Interviewer: What surface of the target does the binder cover?

Designer: A largely helical face of a nucleotidyltransferase from Methanosarcina, with some adjoining loop, where charged and hydrophobic side chains mix. The binder is a nanobody. All structures and binding changes here are computed, and none is confirmed by measurement.

Interviewer: The target sequence is MILLDTIESCERFIEGMDFDEFVSDEKNTFVLRHPLKIIGEAVKHIPDEIRKEYISAPWRKISGTCDVMMIHAYFGVDLDVVWKTANERLPELKKDIEKILKEKNLY

The starting nanobody, numbered sequentially rather than by an antibody scheme, is QVQLVESGGGLVQAGDSLRLSCAASGLTISNYDLGWFRQAPGREREFVASILAGDGTTYGTDSVKGRFAISRDNAKNTMYLQMNSLKPEDTAVYYCAAARIEDDGYPARYWGQGTQVTVSS

Each trial alters the best design so far, the parent. Would Y106H, in CDR3, make the binder better?

Designer: Probably, yes, and it is carried forward. The starting design has no reliable predicted placement, whereas this variant settles on the target, with His106 just brushing the target's Lys27. So light a contact hardly explains the gain.

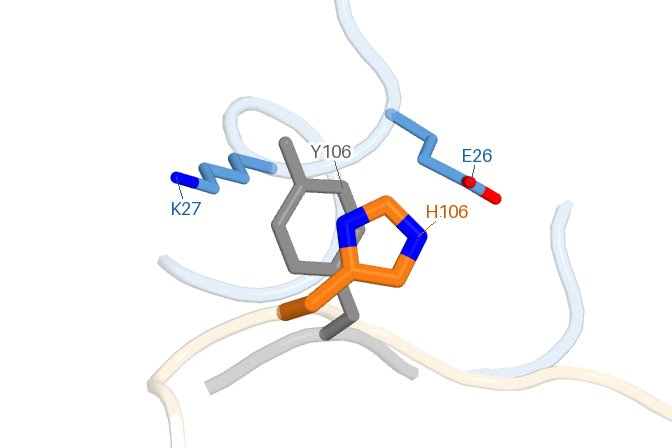
Y106H near the target's Glu26 and Lys27, with the old side chain gray, the new one orange and target residues blue. In every panel, a dashed line is a polar contact in that particular model; some don't hold up in repeat predictions, and the text doesn't count them.

Interviewer: Is the Y59W variant, in CDR2, a tighter or looser binder than the parent?

Designer: Looser, by prediction. Tyr59 rests against the target's Asp67, Met70 and Ile71, and with tryptophan the model cannot place the binder reliably. The larger ring may not fit against that helix.

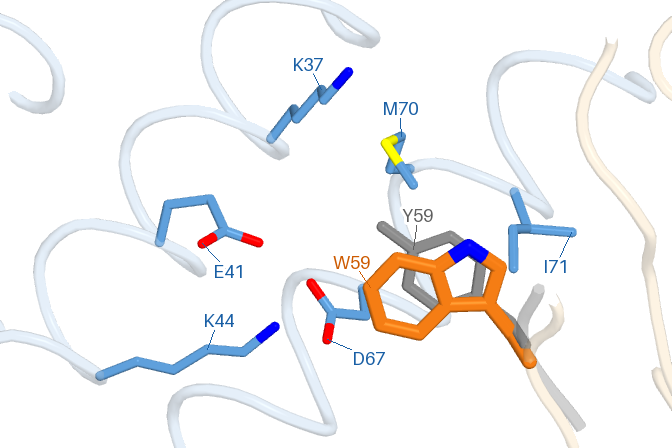
Y59W with the target's Asp67, Met70 and Ile71 among the residues drawn.

Interviewer: Does R109I, in CDR3, cost us anything?

Designer: Yes, predicted binding is lost. Arg109 forms a salt bridge with the target's Glu26, hydrogen-bonds to Thr29 and the backbone of Ala73 and Tyr74, and lies against Phe30 and Phe75. Isoleucine's side chain can make none of those polar links, and the pose becomes uncertain.

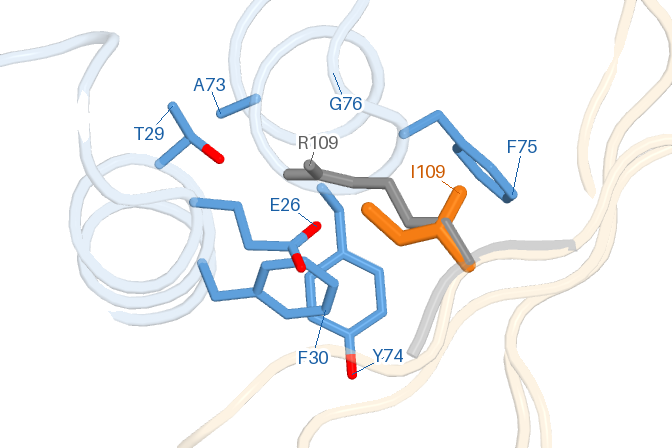
R109I laid onto the parent's pose, near the target's Glu26, Ala73, Tyr74 and Phe75.

Interviewer: Is I101E, also in CDR3, expected to keep, gain or lose binding?

Designer: Likely to gain, so it joins the parent. Ile101 touches the target's Phe30 and makes a backbone hydrogen bond to Tyr74. Glu101 gives up that bond, keeps the Phe30 contact and pairs with the target's Arg33, plausibly reaching its charge from beside the ring.

The rest shifts too. The binder's Asp33 loses its own salt bridge to Arg33 and its contact with Phe75, and Phe47 leaves the target's His72. Meanwhile the binder's Leu52 meets Tyr74, Asp104's backbone bonds to Lys27, and His106 bonds to Asp25.

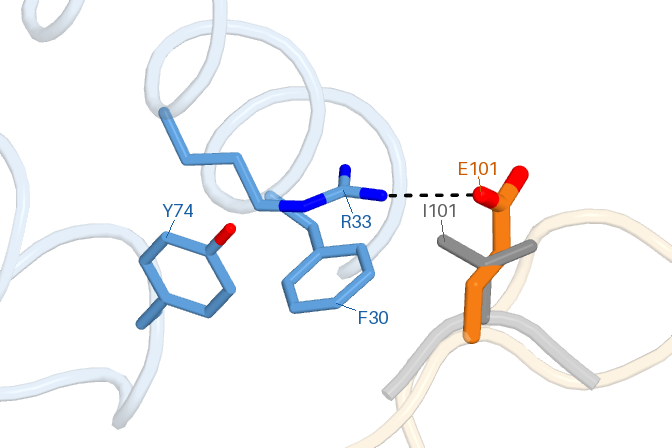
I101E with the target's Phe30, Arg33 and Tyr74.

Interviewer: Does P107A, in CDR3, favor binding or disfavor it?

Designer: The prediction disfavors it. Alanine keeps proline's contacts with the target's Glu26 and Phe30 and adds a backbone hydrogen bond to Glu26, but the binder's His106 loses its bond to Asp25. Proline's rigidity may help hold this loop in shape.

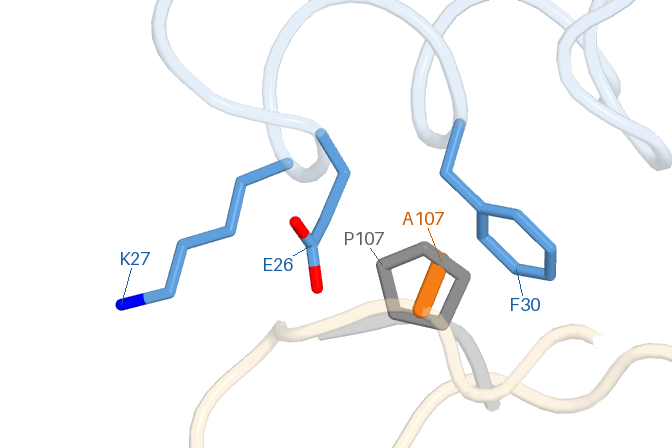
P107A with the target's Glu26, Lys27 and Phe30.

Interviewer: With S50E in CDR2, would the binder hold on more firmly?

Designer: No, far less firmly in the model. Ser50 sits against the target's Ile71, and glutamate leaves no dependable pose. A longer, charged side chain probably has neither room nor a partner there.

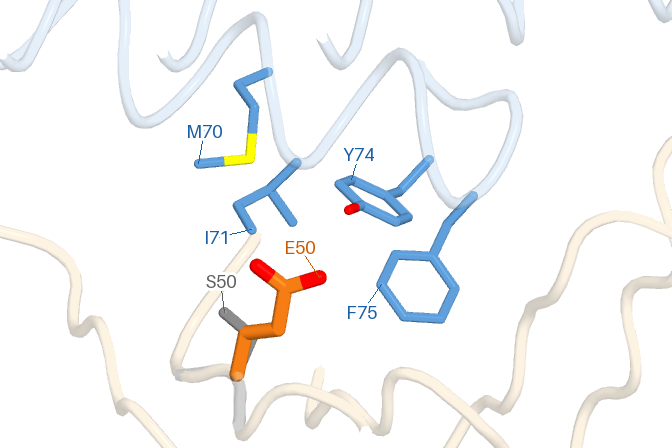
S50E laid onto the parent's pose, near the target's Met70, Ile71, Tyr74 and Phe75.

Interviewer: Would D33N in CDR1, together with R100E in CDR3, improve the binder?

Designer: Probably not; it looks worse. Asn33 touches the target's Tyr74 as aspartate does, while Glu100 loses arginine's glancing contact with Phe30. The binder's Leu52 comes off Tyr74, and Glu101 loses both Phe30 and its salt bridge to Arg33. Those losses may explain the result, but neither swap can be blamed separately.

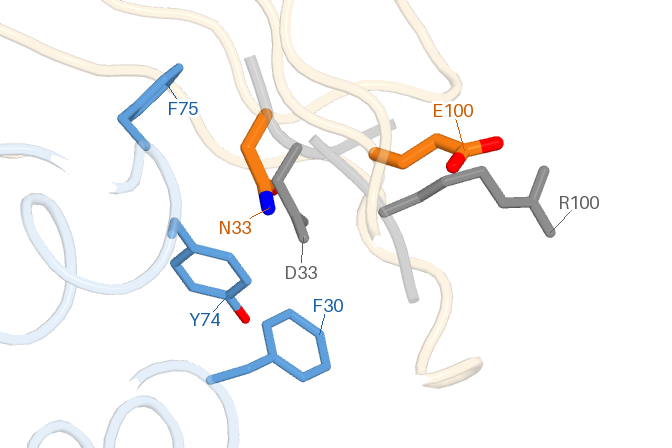
D33N and R100E with the target's Phe30, Tyr74 and Phe75.

Interviewer: Is A97M, at the base of CDR3, tighter or looser than the parent?

Designer: Much looser, as computed. Ala97 lies against the target's Phe75, and with methionine the binder finds no convincing position. Both are hydrophobic, so size is the likely problem.

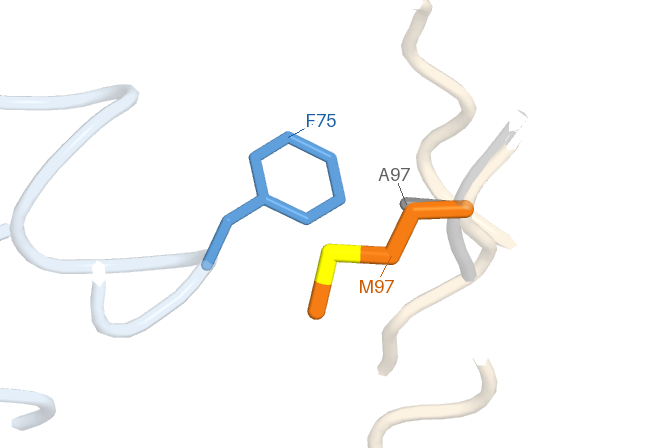
A97M with the target's Phe75.

Interviewer: Does R109H cost any binding?

Designer: Yes, a large loss is predicted. In this parent, Arg109 bonds to the backbone of the target's Ala73 and Tyr74 and leans on Phe75. With histidine the placement is unresolved. Although it can hydrogen-bond, it is shorter and mostly uncharged, so it probably cannot stand in for arginine.

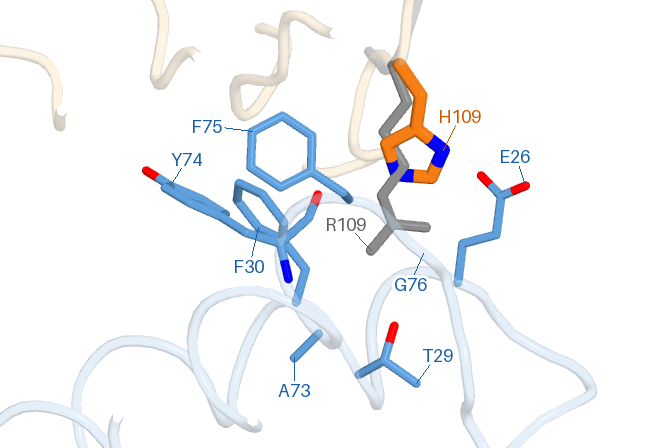
R109H near the target's Glu26, Ala73, Tyr74 and Phe75.

Interviewer: Should Y59K with R109T keep, gain or lose binding?

Designer: It is likely to lose a great deal. The pair removes Tyr59's ring from the target's Asp67, Met70 and Ile71, and Arg109's reach to Ala73, Tyr74 and Phe75. No trustworthy pose remains. Other swaps at each position also fare worse, but this trial cannot divide the damage between them.

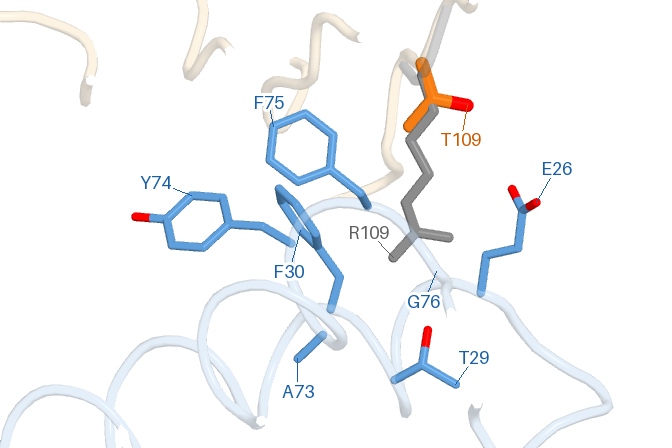
R109T laid onto the parent's pose, near the target's Glu26, Ala73, Tyr74 and Phe75.

Interviewer: Does A99S, in CDR3, favor or disfavor binding?

Designer: It favors predicted binding and is carried forward. Serine keeps alanine's contact with the target's Phe75 and adds a hydrogen bond to the backbone of Tyr74. Its hydroxyl seems to satisfy a backbone group at little cost in space.

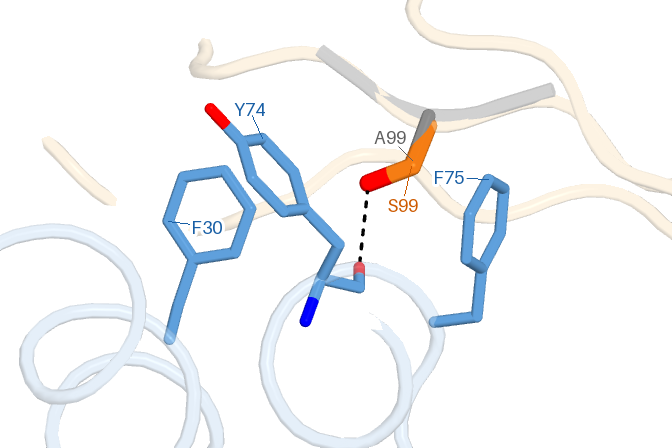
A99S with the target's Phe30, Tyr74 and Phe75.

Interviewer: Would L52F, in CDR2, give a firmer hold?

Designer: No, the predicted hold is about as firm as before, and the parent keeps leucine. Leu52 contacts the target's Tyr74, and phenylalanine reaches Ile71 as well. The ring is accommodated, but the extra contact brings no clear benefit.

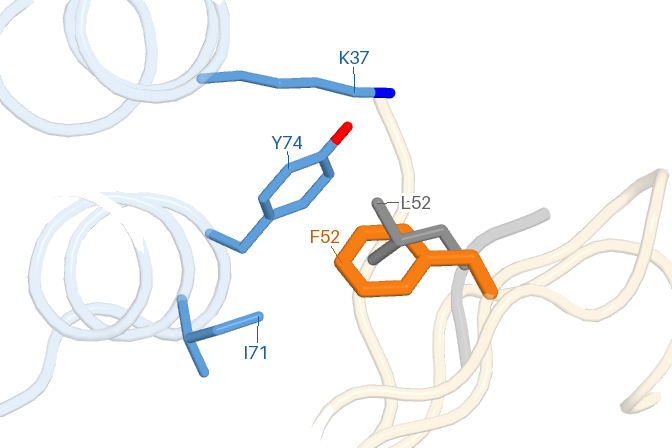
L52F with the target's Lys37, Ile71 and Tyr74.

Interviewer: Would D104Q, in CDR3, make a better binder?

Designer: Probably not; it looks far worse. Asp104 bonds through its backbone to the target's Lys27, and glutamine leaves the binder without a clear placement. Glutamine has the same backbone, so that contact doesn't explain the loss. Aspartate may support the loop's shape.

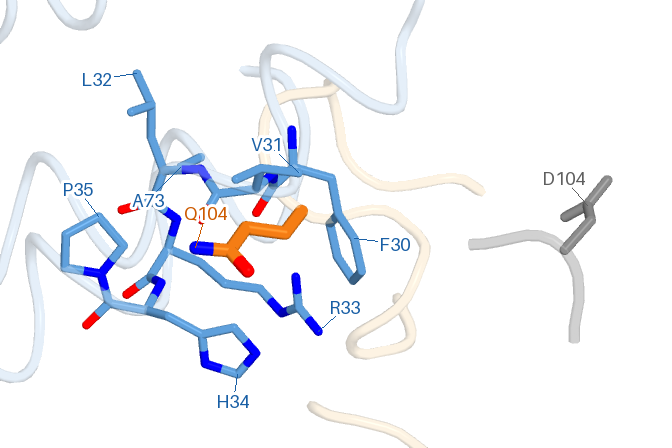
D104Q laid onto the parent's pose, near the target's Phe30, Arg33 and His34.

Interviewer: Is G35R, in CDR1, tighter or looser?

Designer: Far looser, the model suggests. Gly35 only grazes the target's Phe75, and arginine yields no settled complex. Having no side chain, glycine may leave space that the target's ring needs.

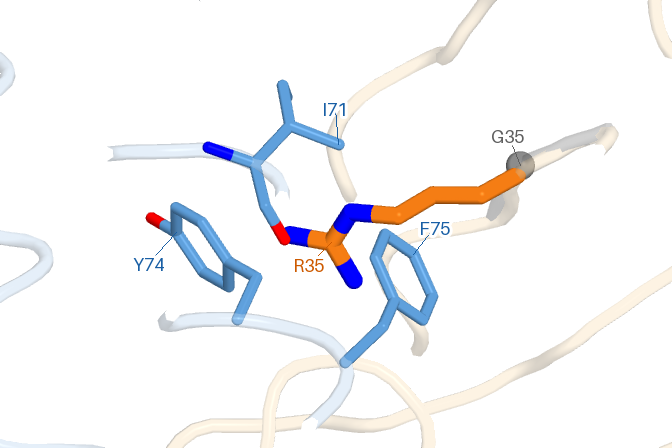
G35R laid onto the parent's pose, near the target's Ile71, Tyr74 and Phe75.

Interviewer: Is there a cost to P107N?

Designer: Yes, a heavy one in predicted binding. Pro107 nestles against the target's Glu26 and Phe30, and with asparagine the pose is no longer reliable. Like alanine, it frees the backbone, and its polar amide may also suit Phe30 poorly.

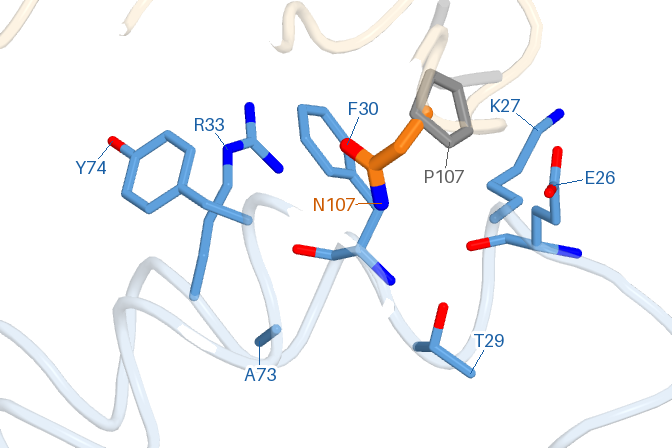
P107N laid onto the parent's pose, near the target's Glu26, Lys27 and Phe30.

Interviewer: Is S50W expected to keep, gain or lose binding?

Designer: Likely to lose it, by a wide margin. Ser50 now only skims the target's Ile71, yet tryptophan leaves no credible placement. Since an acid and an aromatic both fare so poorly, limited room is the simplest inference.

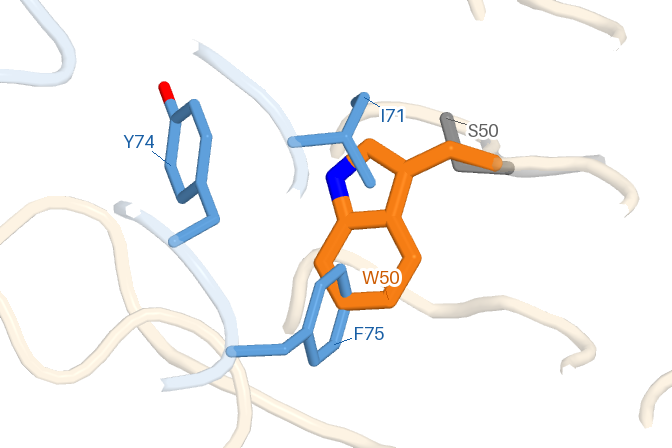
S50W laid onto the parent's pose, near the target's Ile71, Tyr74 and Phe75.

Interviewer: Does L52I favor binding or disfavor it?

Designer: It disfavors binding in the prediction. Isoleucine touches the target's Tyr74 just as leucine does, and the binder's Glu101 even gains packing against Arg33, so the contacts don't account for it. Branching next to the backbone, which leucine and phenylalanine both lack, may fit less well.

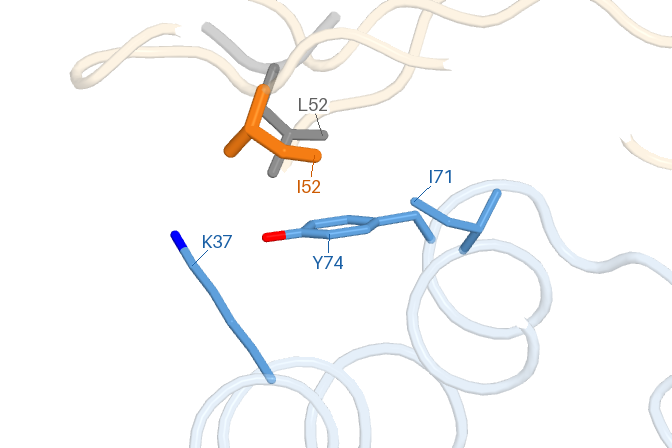
L52I with the target's Lys37, Ile71 and Tyr74.

Interviewer: With S99R, would the grip be firmer?

Designer: No, it is predicted to be much weaker. Ser99 bonds to the backbone of the target's Tyr74 and touches Phe75, while arginine gives no dependable pose. Alanine and serine both fit, which suggests a space too small for a long side chain.

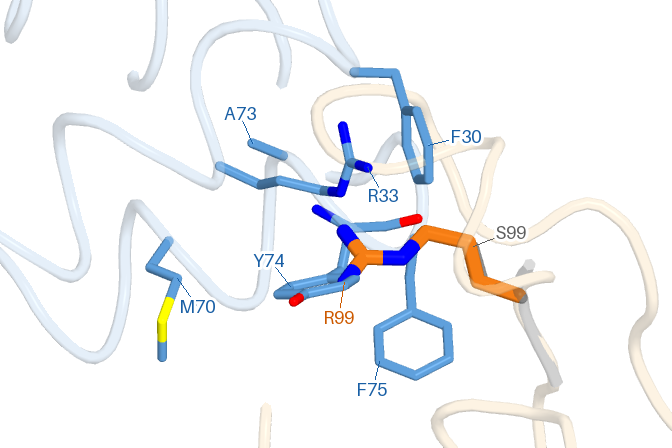
S99R laid onto the parent's pose, near the target's Phe30, Tyr74 and Phe75.

Interviewer: Would D33I together with L52F make the binder better?

Designer: Probably, yes, and both are kept. The binder's Asp33 touches only Tyr74 on the target, whereas Ile33 meets Tyr74 and Phe75. Phe52 stays on Tyr74, as leucine does. The binder's Ser99 gains packing on Tyr74, and Trp111 loses Phe75.

L52F alone changes little on the same parent, which points toward isoleucine, a natural partner for two aromatic rings. But D33I is never tried alone, so the gain may need both.

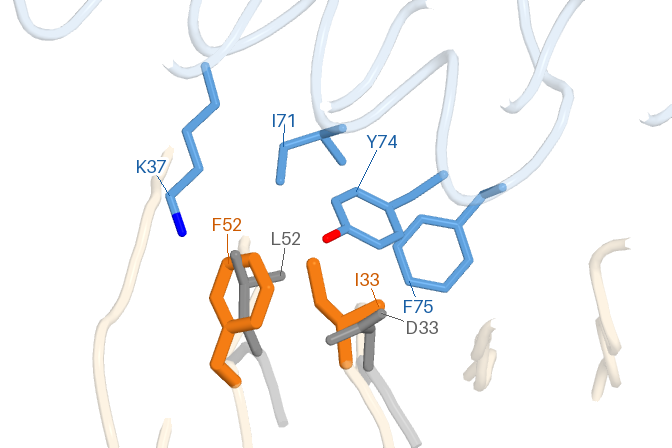
D33I and L52F with the target's Lys37, Ile71, Tyr74 and Phe75.

Interviewer: Which design comes out best overall?

Designer: That one, carrying D33I, L52F, A99S, I101E and Y106H. It is predicted to bind far better than the start, though its modelled interface is only moderately certain.

Its sequence is QVQLVESGGGLVQAGDSLRLSCAASGLTISNYILGWFRQAPGREREFVASIFAGDGTTYGTDSVKGRFAISRDNAKNTMYLQMNSLKPEDTAVYYCAASREEDDGHPARYWGQGTQVTVSS

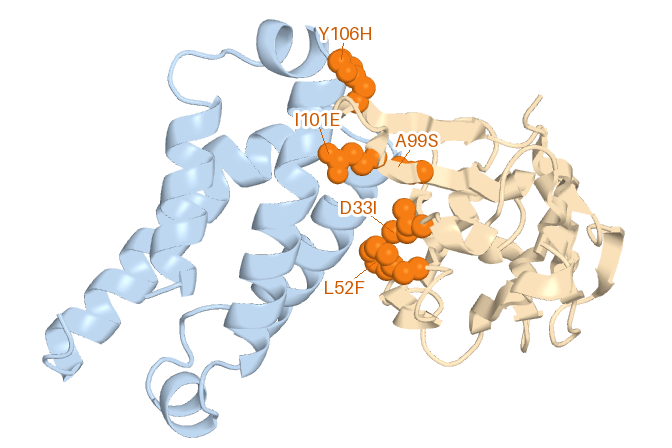
The whole final complex, with the target pale blue, the binder pale orange and side chains that differ from the start as orange spheres.

Interviewer: What does this target want from a binder?

Designer: The predictions favor a close fit around the target's Tyr74 and Phe75, with hydrophobic side chains at binder positions 33 and 52, and a small hydrogen-bonding serine at 99. They favor keeping Gly35, Ser50 and Ala97 small, and Tyr59 against the target's Asp67, Met70 and Ile71. The framework's Phe37, Phe47 and Trp111 add hydrophobic cover over the target's Val68, Ile71, Phe75 and Val77, though no trial varies them.

In CDR3, they favor Glu101 paired with the target's Arg33, and Arg109 reaching Glu26 and the backbone of Ala73 and Tyr74. They also favor Pro107 against Glu26 and Phe30, with Asp104 and His106 beside Lys27.

They argue against bulk at binder positions 35, 50, 97 and 99, isoleucine at 52, and replacing Tyr59, Asp104, Pro107 or Arg109. On this surface, a small residue with little contact may have no room to grow.